# Shaping a nanobody against acylphosphatase

The target is a bacterial acylphosphatase: MEKVLYKIVVKGKVQGVWFRKYTFNEATRLGIKGFVKNEINNTVYIEAEGTLTTLNEFVKWLHKGSPLSKVSLVTFEMDKLKYYKNFEIYS

The starting binder is a nanobody (VHH) of 123 residues: QVQLQESGGGLVQAGSSLRLACAATGSISRIVSMGWYRQAPGKQRGMVAIIYMDGVASYADSVKGRFTISRDNAKNTVYLQMNSLKPEDTATYYCHAHALIRARGRLRLKAYWGQGTQVTVSS

The predicted pose of the binder on its target:
């Protein structure tokens, strides 16, 4: 199946709630490559590479988020692959 | 171009039901996700219900068991059935969609918002 890149912004109570760790765990489970990081504007930014099917499963999970999070918005767009080798947590 | 048109809002008493509809129009190849967010004055906009490409739905905890999202794929329309309405459900309800569109022969994924429809629930 063809892979695509999603560039994802997650808003809500999503920092200081282990969100990046849980995101790393879910991305690893789905075989998604890319990264997750906190942004200075209190959002979480993710780049995620996978098939459309796996990325849509990932987005479903993102609407739930980590146990202590309160996700208010998940929005995303498609872009060209960057061919990430791993999924990483950035600071 | 894609436009989202909401309908079905209004003023009702607590315990009542309303049904919202949102129709997506324009050059749409596929709806990836579509659903509803709401915003009360002075609050941040929050997710209410989302239906995904495979027909699975996600709901905010505060509406589980009371609200049901459904979709008519032939019309690119989602519906939100809102039962047992409470005063705390009072908000502007916004339709939101992620859609694949064809622009200049290429598929692109874009996000769209409706203008909002007011739901007011009196006690």
């Amino acid at each position: 199946m063809e892979k695509v890149l999603y560039k994802i912004v997650v808003k809500g109570k999503v920092q200081g709630v282990w969100f990046r760790k849980y995101t790393f765990n879910e991305a690893t489970r789905l075989g998604i490559k890319g990264f997750v990081k906190n942004e200075i504007n209190n959002t979480v930014y993710i780049e995620a590479e996978g098939t459309l099917t796996t990325l849509n499963e990932f987005v479903k999970w993102l609407h739930k988020g980590s146990p202590l999070s309160k996700v208010s918005l998940v929005t995303f767009e498609m872009d060209k692959l960057k061919y990430y080798k791993n999924f990483e947590i950035y600071s | 171009q894609v436009q989202l048109q909401e309908s079905g809002g209004g003023l009702v008493q607590a315990g009542s039901s309303l049904r919202l509809a949102c129709a997506a129009t324009g050059s749409i190849s596929r709806i990836v996700s579509m659903g509803w967010y709401r915003q009360a004055p002075g609050k941040q906009r929050g997710m209410v219900a989302i239906i995904y490409m495979d027909g699975v739905a996600s709901y905010a905890d505060s509406v589980k068991g009371r609200f049901t999202i459904s979709r008519d794929n032939a019309k690119n329309t989602v519906y939100l059935q809102m039962n047992s309405l409470k005063p705390e459900d009072t908000a502007t309800y916004y339709c939101h969609a992620h859609a694949l569109i064809r622009a200049r022969g290429r598929l692109r994924l874009k996000a769209y918002w409706g203008q909002g429809t007011q739901v007011t629930v009196s006690s």

Numbering is sequential along each chain and follows no antibody scheme. The site on the target has a helical part, including Leu52, Asn56, Lys60 and His63, and a strand part, made of Tyr6 and Ser72 through Met78. The binder's CDR2 loop faces the helical part, while CDR1, CDR3 and several framework residues meet the strands.

All structures and all effects on binding here are computed rather than measured. Each round makes one or two swaps in the best binder so far, called the current lead, and only an improvement replaces it.

## Round 1: S33Y

Binder Ser33, in CDR1, grazes target Phe76. In the prediction, S33Y appears highly detrimental to binding, and no reliable binding arrangement emerges. A tyrosine ring probably needs more room than this position offers.

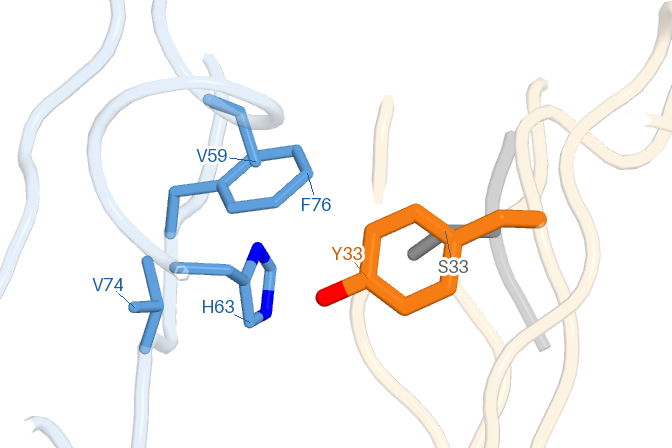
S33Y near target Val59, His63, Val74 and Phe76, with the old side chain gray, the new one orange and target residues blue. Here and below, any dashes link polar atoms that lie close in one sampled model; the text goes by what most predictions agree on, which may be fewer bonds.

## Round 2: A111P

Binder Ala111, in CDR3, lightly touches target Thr75. For A111P, the model expects binding to rise, and this variant becomes the current lead.

Pro111 rests against target Glu77, and binder Leu109 gains a backbone-to-backbone hydrogen bond with target Met78. In exchange, Leu109 loses its packing against Glu77, and binder His98 loses its hydrogen bond and packing with Thr75. Proline restricts backbone rotation, so it may hold CDR3 in a shape that pairs with the target strand.

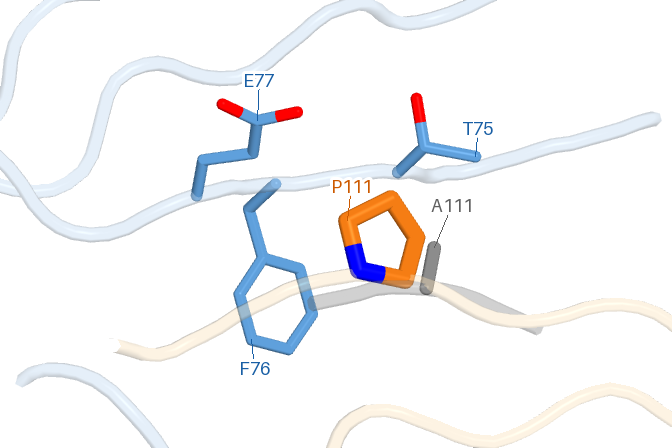
A111P beside target Thr75, Phe76 and Glu77.

## Round 3: Y52W and L109V

Binder Tyr52, in CDR2, lies against target Lys60 and His63 and hydrogen-bonds to the latter. Binder Leu109, in CDR3, contacts target Tyr6, Phe76 and Met78. Predicted binding after Y52W and L109V is worse than that of the current lead.

Trp52 adds contact with target Val59 but loses the hydrogen bond. Val109 keeps leucine's partners, while binder Met47 loses its backbone hydrogen bond to target Ser72. Either swap could be responsible for the decline.

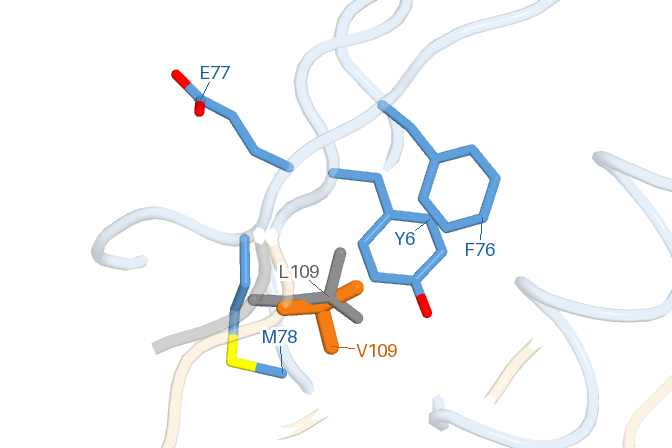
L109V among target Tyr6, Phe76, Glu77 and Met78.

## Round 4: P111E

Binder Pro111 leans on target Glu77. As modelled, P111E appears very harmful to binding.

Glu111 packs against target Thr75 instead. Binder Leu109 loses its backbone bond to target Met78, and binder Tyr52 and Met53 stop packing against target His63 and Leu52, respectively. Losing proline's rigidity is a plausible cause, perhaps compounded by a negative charge near Glu77.

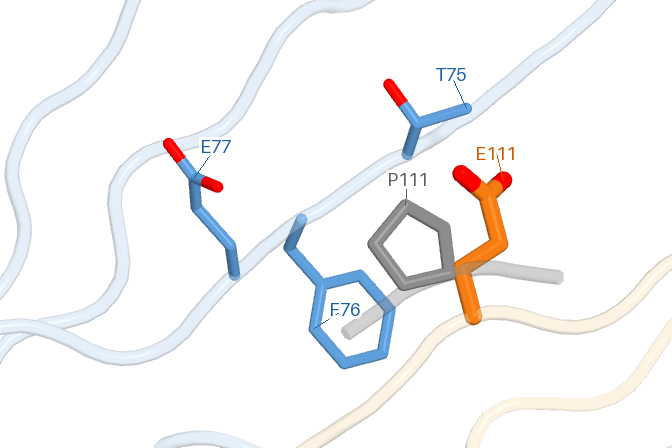
P111E beside target Thr75, Phe76 and Glu77.

## Round 5: R30S

Binder Arg30, in CDR1, only brushes target Leu52. For R30S, the model expects binding to fall. Ser30 makes no lasting target contact, and binder Met53 loses its packing against Leu52. The long arginine may help support this edge of the interface.

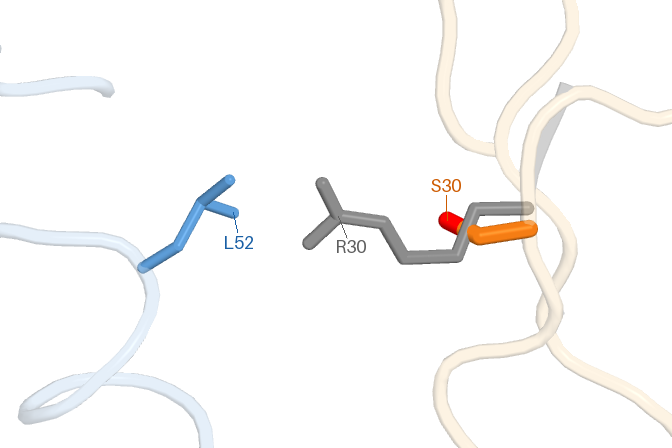
R30S with target Leu52.

## Round 6: Y52W and S58I

In the binder's CDR2, Tyr52 contacts target Lys60 and His63, while Ser58 has no stable partner. Computed binding after Y52W and S58I is on par with that of the current lead, so neither swap is kept.

Trp52 spreads across target Asn56, Val59, Lys60, His63 and Phe76, and Ile58 also reaches His63. The added packing may offset the loss of tyrosine's hydrogen bond.

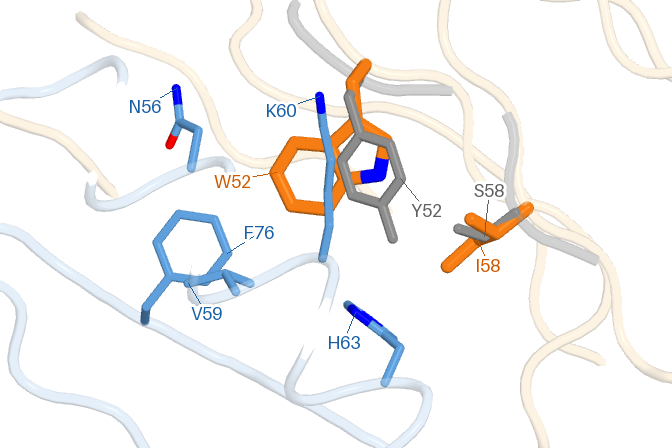
Y52W and S58I with target Asn56, Val59, Lys60, His63 and Phe76.

## Round 7: P111S

P111S replaces the binder proline that sits against target Glu77. The swap appears strongly detrimental to predicted binding.

Ser111 just grazes target Thr75. Binder His98 and Leu109 regain their packing with target Thr75 and Glu77, respectively, but the backbone bond to target Met78 disappears, as does binder Met53's contact with target Leu52. Alanine, glutamate and serine at position 111 all leave that bond unformed, which suggests that proline's shape matters more than charge.

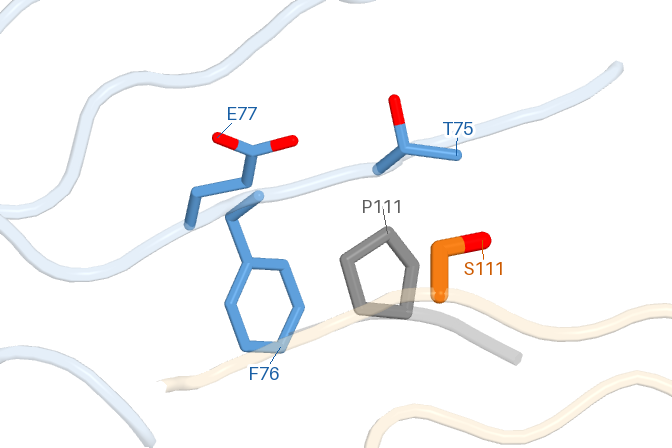
P111S beside target Thr75, Phe76 and Glu77.

## Round 8: M53N

Binder Met53, in CDR2, packs against target Leu52. For M53N, the model expects binding to fall sharply. Asn53 makes only a glancing contact with target Asn56. A short, polar amide probably cannot replace the flexible, hydrophobic chain that reaches the leucine.

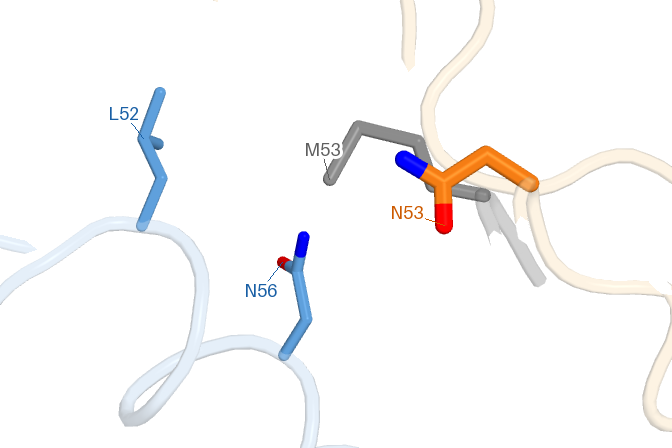
M53N near target Leu52 and Asn56.

## Round 9: D54E and L100W

Binder Asp54, in CDR2, forms a salt bridge with target Lys60, close to the like-charged target Glu57. Binder Leu100, in CDR3, skims target Leu52 and Met78. Predicted binding after D54E and L100W is far worse than that of the current lead.

The model cannot place the binder with confidence. Crowding by tryptophan is a reasonable guess, but the two swaps are not separated here.

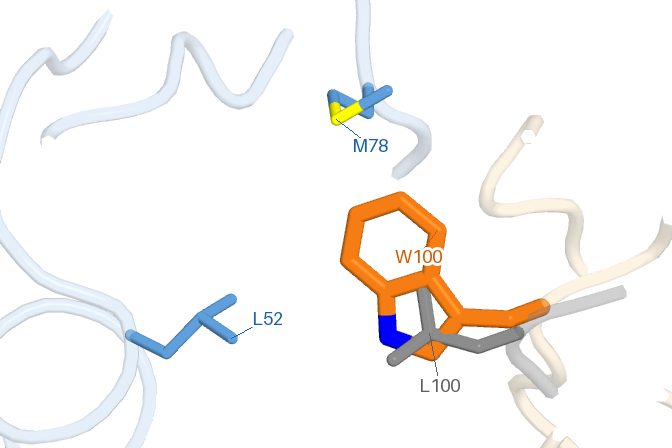
L100W near target Leu52 and Met78.

## Round 10: Y52W and D54E

Binder Tyr52 hydrogen-bonds to target His63, and binder Asp54 pairs with target Lys60. In the model, Y52W with D54E appears unfavorable for binding.

Glu54 keeps both the salt bridge and the closeness to target Glu57, while Trp52 again trades the hydrogen bond for contact with target Val59. D54E is thus compatible with a docked binder, which casts further suspicion on L100W in round 9.

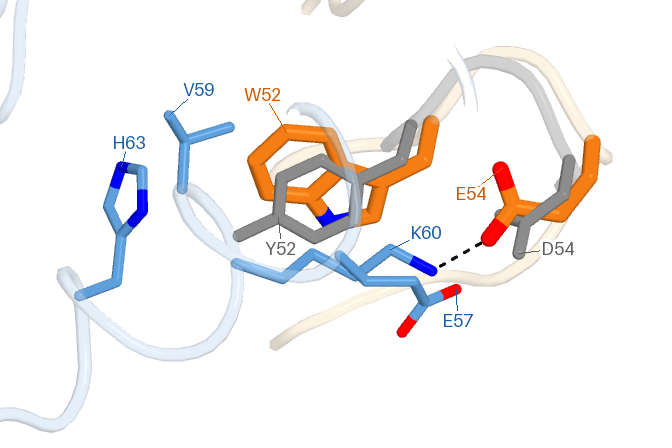
Y52W and D54E with target Glu57, Val59, Lys60 and His63.

## Round 11: H98G

Binder His98, in CDR3, lies against target Phe76 and hydrogen-bonds to its backbone. For H98G, the model expects a steep drop in binding and finds no dependable arrangement of the complex. Glycine removes the side chain behind these contacts and may also loosen the loop.

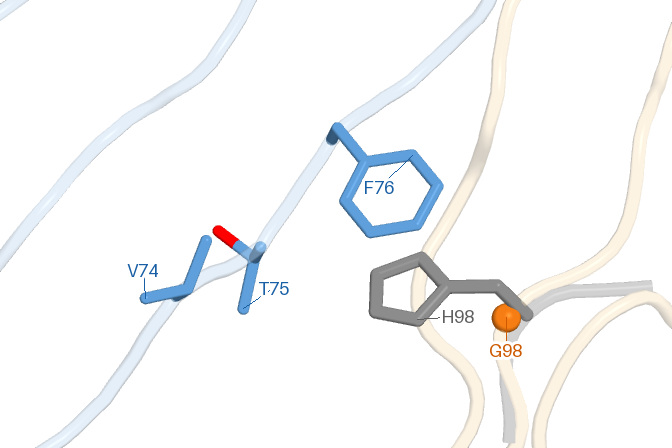
H98G laid onto the earlier design's pose, with target Val74, Thr75 and Phe76.

## Round 12: R30F

Binder Arg30 has only marginal contact with target Leu52. Modelled binding after R30F is weaker than that of the current lead. Phe30 finds no steady partner, despite being hydrophobic. Both a small polar residue and an aromatic one thus trail arginine, and the contacts do not explain why.

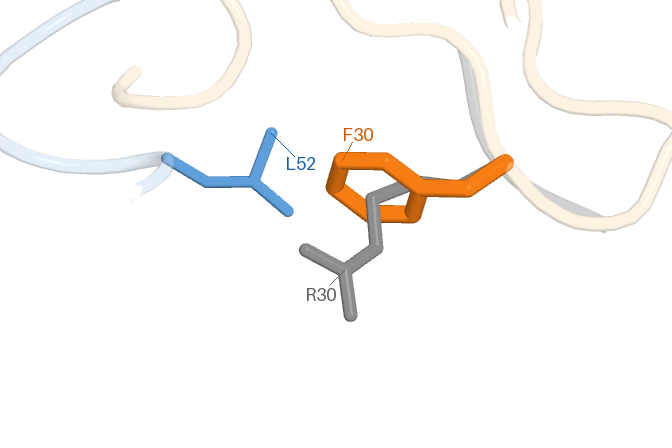
R30F with target Leu52.

## Round 13: S33N and K110R

Binder Ser33 grazes target Phe76, and binder Lys110, in CDR3, grazes target Phe76 and Glu77. Together, S33N and K110R appear inconsequential for predicted binding, and the current lead stays.

Asn33 lightly touches target Val59, His63 and Phe76, and Arg110 forms a salt bridge with Glu77. The swaps may cancel, or the bridge may be worth little, since charges must shed water to pair.

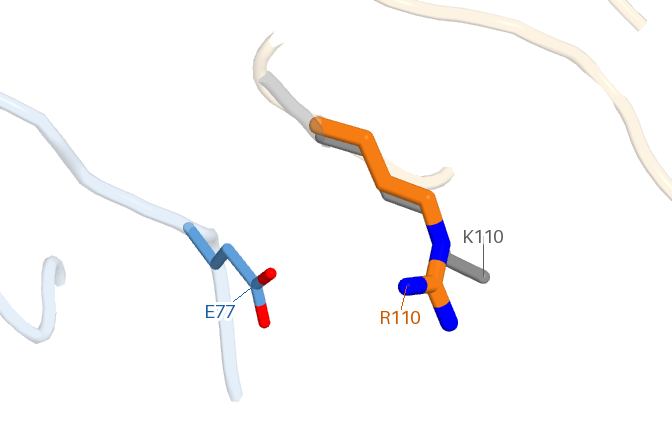
K110R with target Glu77.

## Round 14: H98L

H98L replaces the binder histidine that packs and hydrogen-bonds with target Phe76. The model expects binding to fall greatly, and no trustworthy complex results. Leucine offers bulk but no side-chain hydrogen bond. Taken with the glycine result, this suggests that the position needs histidine's flat, polar ring.

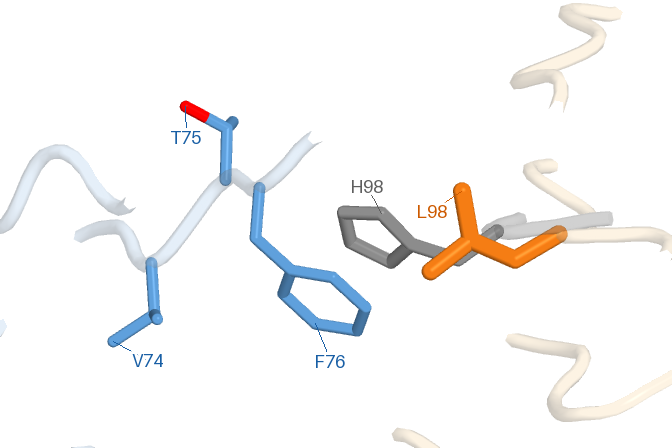
H98L near target Val74, Thr75 and Phe76.

## Round 15: V56A and R108G

Binder Val56, in CDR2, brushes target Lys60, while binder Arg108, in CDR3, has no consistent target contact. Predicted binding after V56A and R108G is better than that of the current lead, so both swaps join A111P.

Ala56 still brushes Lys60 and Gly108 has no steady partner, so the contacts leave the gain unexplained. Glycine might ease the backbone geometry next to binder Leu109, but neither swap can be credited alone.

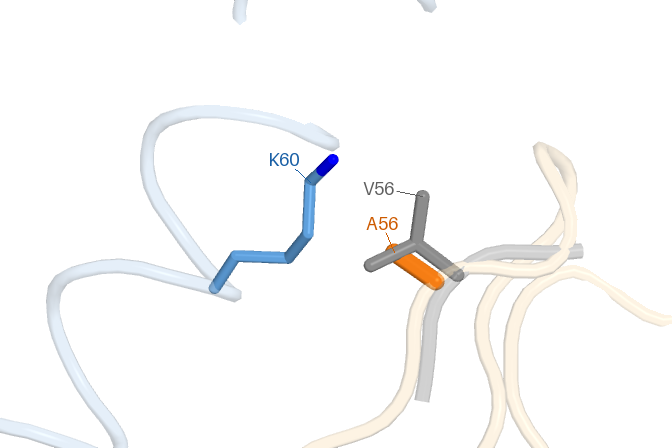
V56A near target Lys60.

## Round 16: Y52W

In the new lead, binder Tyr52 still lies against target Lys60 and His63 and hydrogen-bonds to His63. By itself, Y52W appears detrimental to computed binding.

Trp52 gains target Val59 and loses the hydrogen bond, although binder Tyr37, in the framework, now bonds to His63. With the swap isolated, the likely lesson is that tyrosine's hydroxyl and fit outweigh a larger ring.

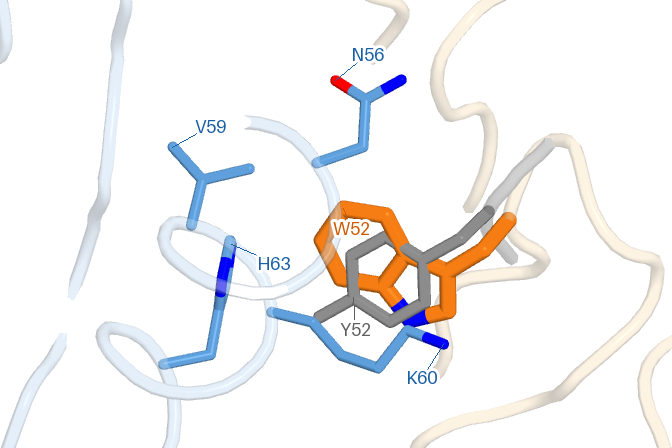
Y52W with target Asn56, Val59, Lys60 and His63.

## Round 17: Y52W and K110R

Binder Tyr52 engages target Lys60 and His63, and binder Lys110 skims target Phe76 and Glu77. For Y52W with K110R, the model expects binding to fall.

Trp52 again reaches target Val59 without bonding to His63. Arg110 forms no salt bridge this time, so it seems to offer little compensation.

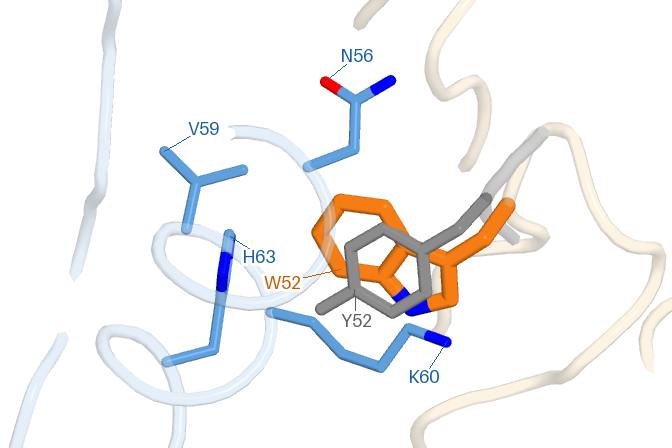
Y52W beside target Asn56, Val59, Lys60 and His63.

## Round 18: Y52W and L109V

Binder Tyr52 bonds to target His63, and binder Leu109 now packs against target Tyr6, Phe76, Glu77 and Met78. Predicted binding after Y52W and L109V is worse than that of the current lead.

As in round 16, binder Tyr37 takes over the bond to His63. The shorter Val109 keeps the backbone bond to Met78 but loses Glu77. Binder Met47 loses its bond to target Ser72 in both L109V variants, hinting that valine shifts how the binder sits, although Y52W alone already lowers predicted binding.

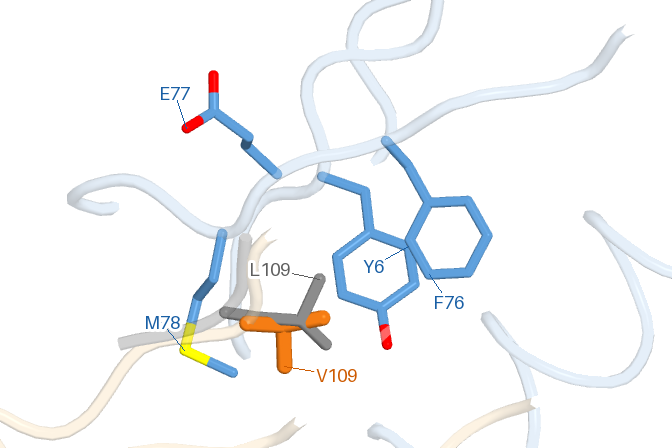
L109V among target Tyr6, Phe76, Glu77 and Met78.

## What this target wants from a binder

The best design carries V56A, R108G and A111P: QVQLQESGGGLVQAGSSLRLACAATGSISRIVSMGWYRQAPGKQRGMVAIIYMDGAASYADSVKGRFTISRDNAKNTVYLQMNSLKPEDTATYYCHAHALIRARGRLGLKPYWGQGTQVTVSS

It is predicted to bind far better than the starting nanobody, and its interface is modelled with confidence.

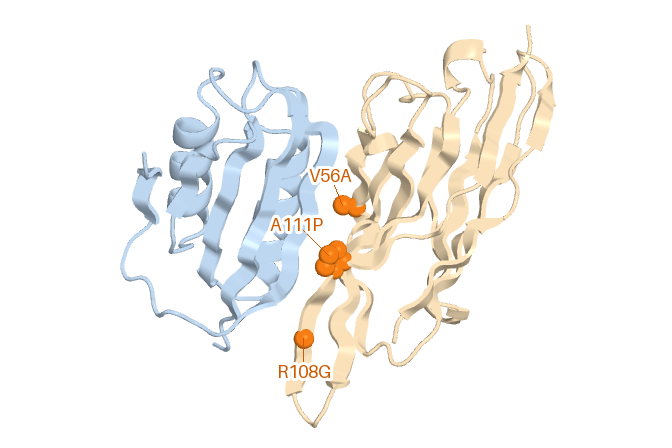
The whole final complex, with the target pale blue, the binder pale orange and the side chains that differ from the start as orange spheres.

Along the target's strands, the predictions favor backbone hydrogen bonds surrounded by hydrophobic packing. Binder His98 bonds to target Phe76, and binder Leu109 bonds to target Met78 while covering Tyr6, Phe76 and Glu77. Proline at binder position 111 seems to support this pairing. Binder Val32 and Leu100 add nonpolar contact with target Phe76 and Met78, respectively. From the framework, binder Tyr37 and Trp113 cover target Leu73, and binder Met47 bonds to the backbone of target Ser72.

On the helical side, the predictions favor tyrosine at binder position 52, for its hydrogen bond to target His63, and a long hydrophobic side chain at 53, to reach target Leu52. Binder Ile50 also packs against His63, and the acidic binder Asp54 pairs with target Lys60. Arginine at binder position 30, and the small residues at 56 and 108 taken together, are preferred for reasons the contacts do not reveal.

The predictions argue most strongly against replacing binder Met53, His98 or Pro111, and against a large ring at position 33 or, less certainly, 100. They also give no reason to put tryptophan at binder position 52, where it touches more of the target but never improves predicted binding.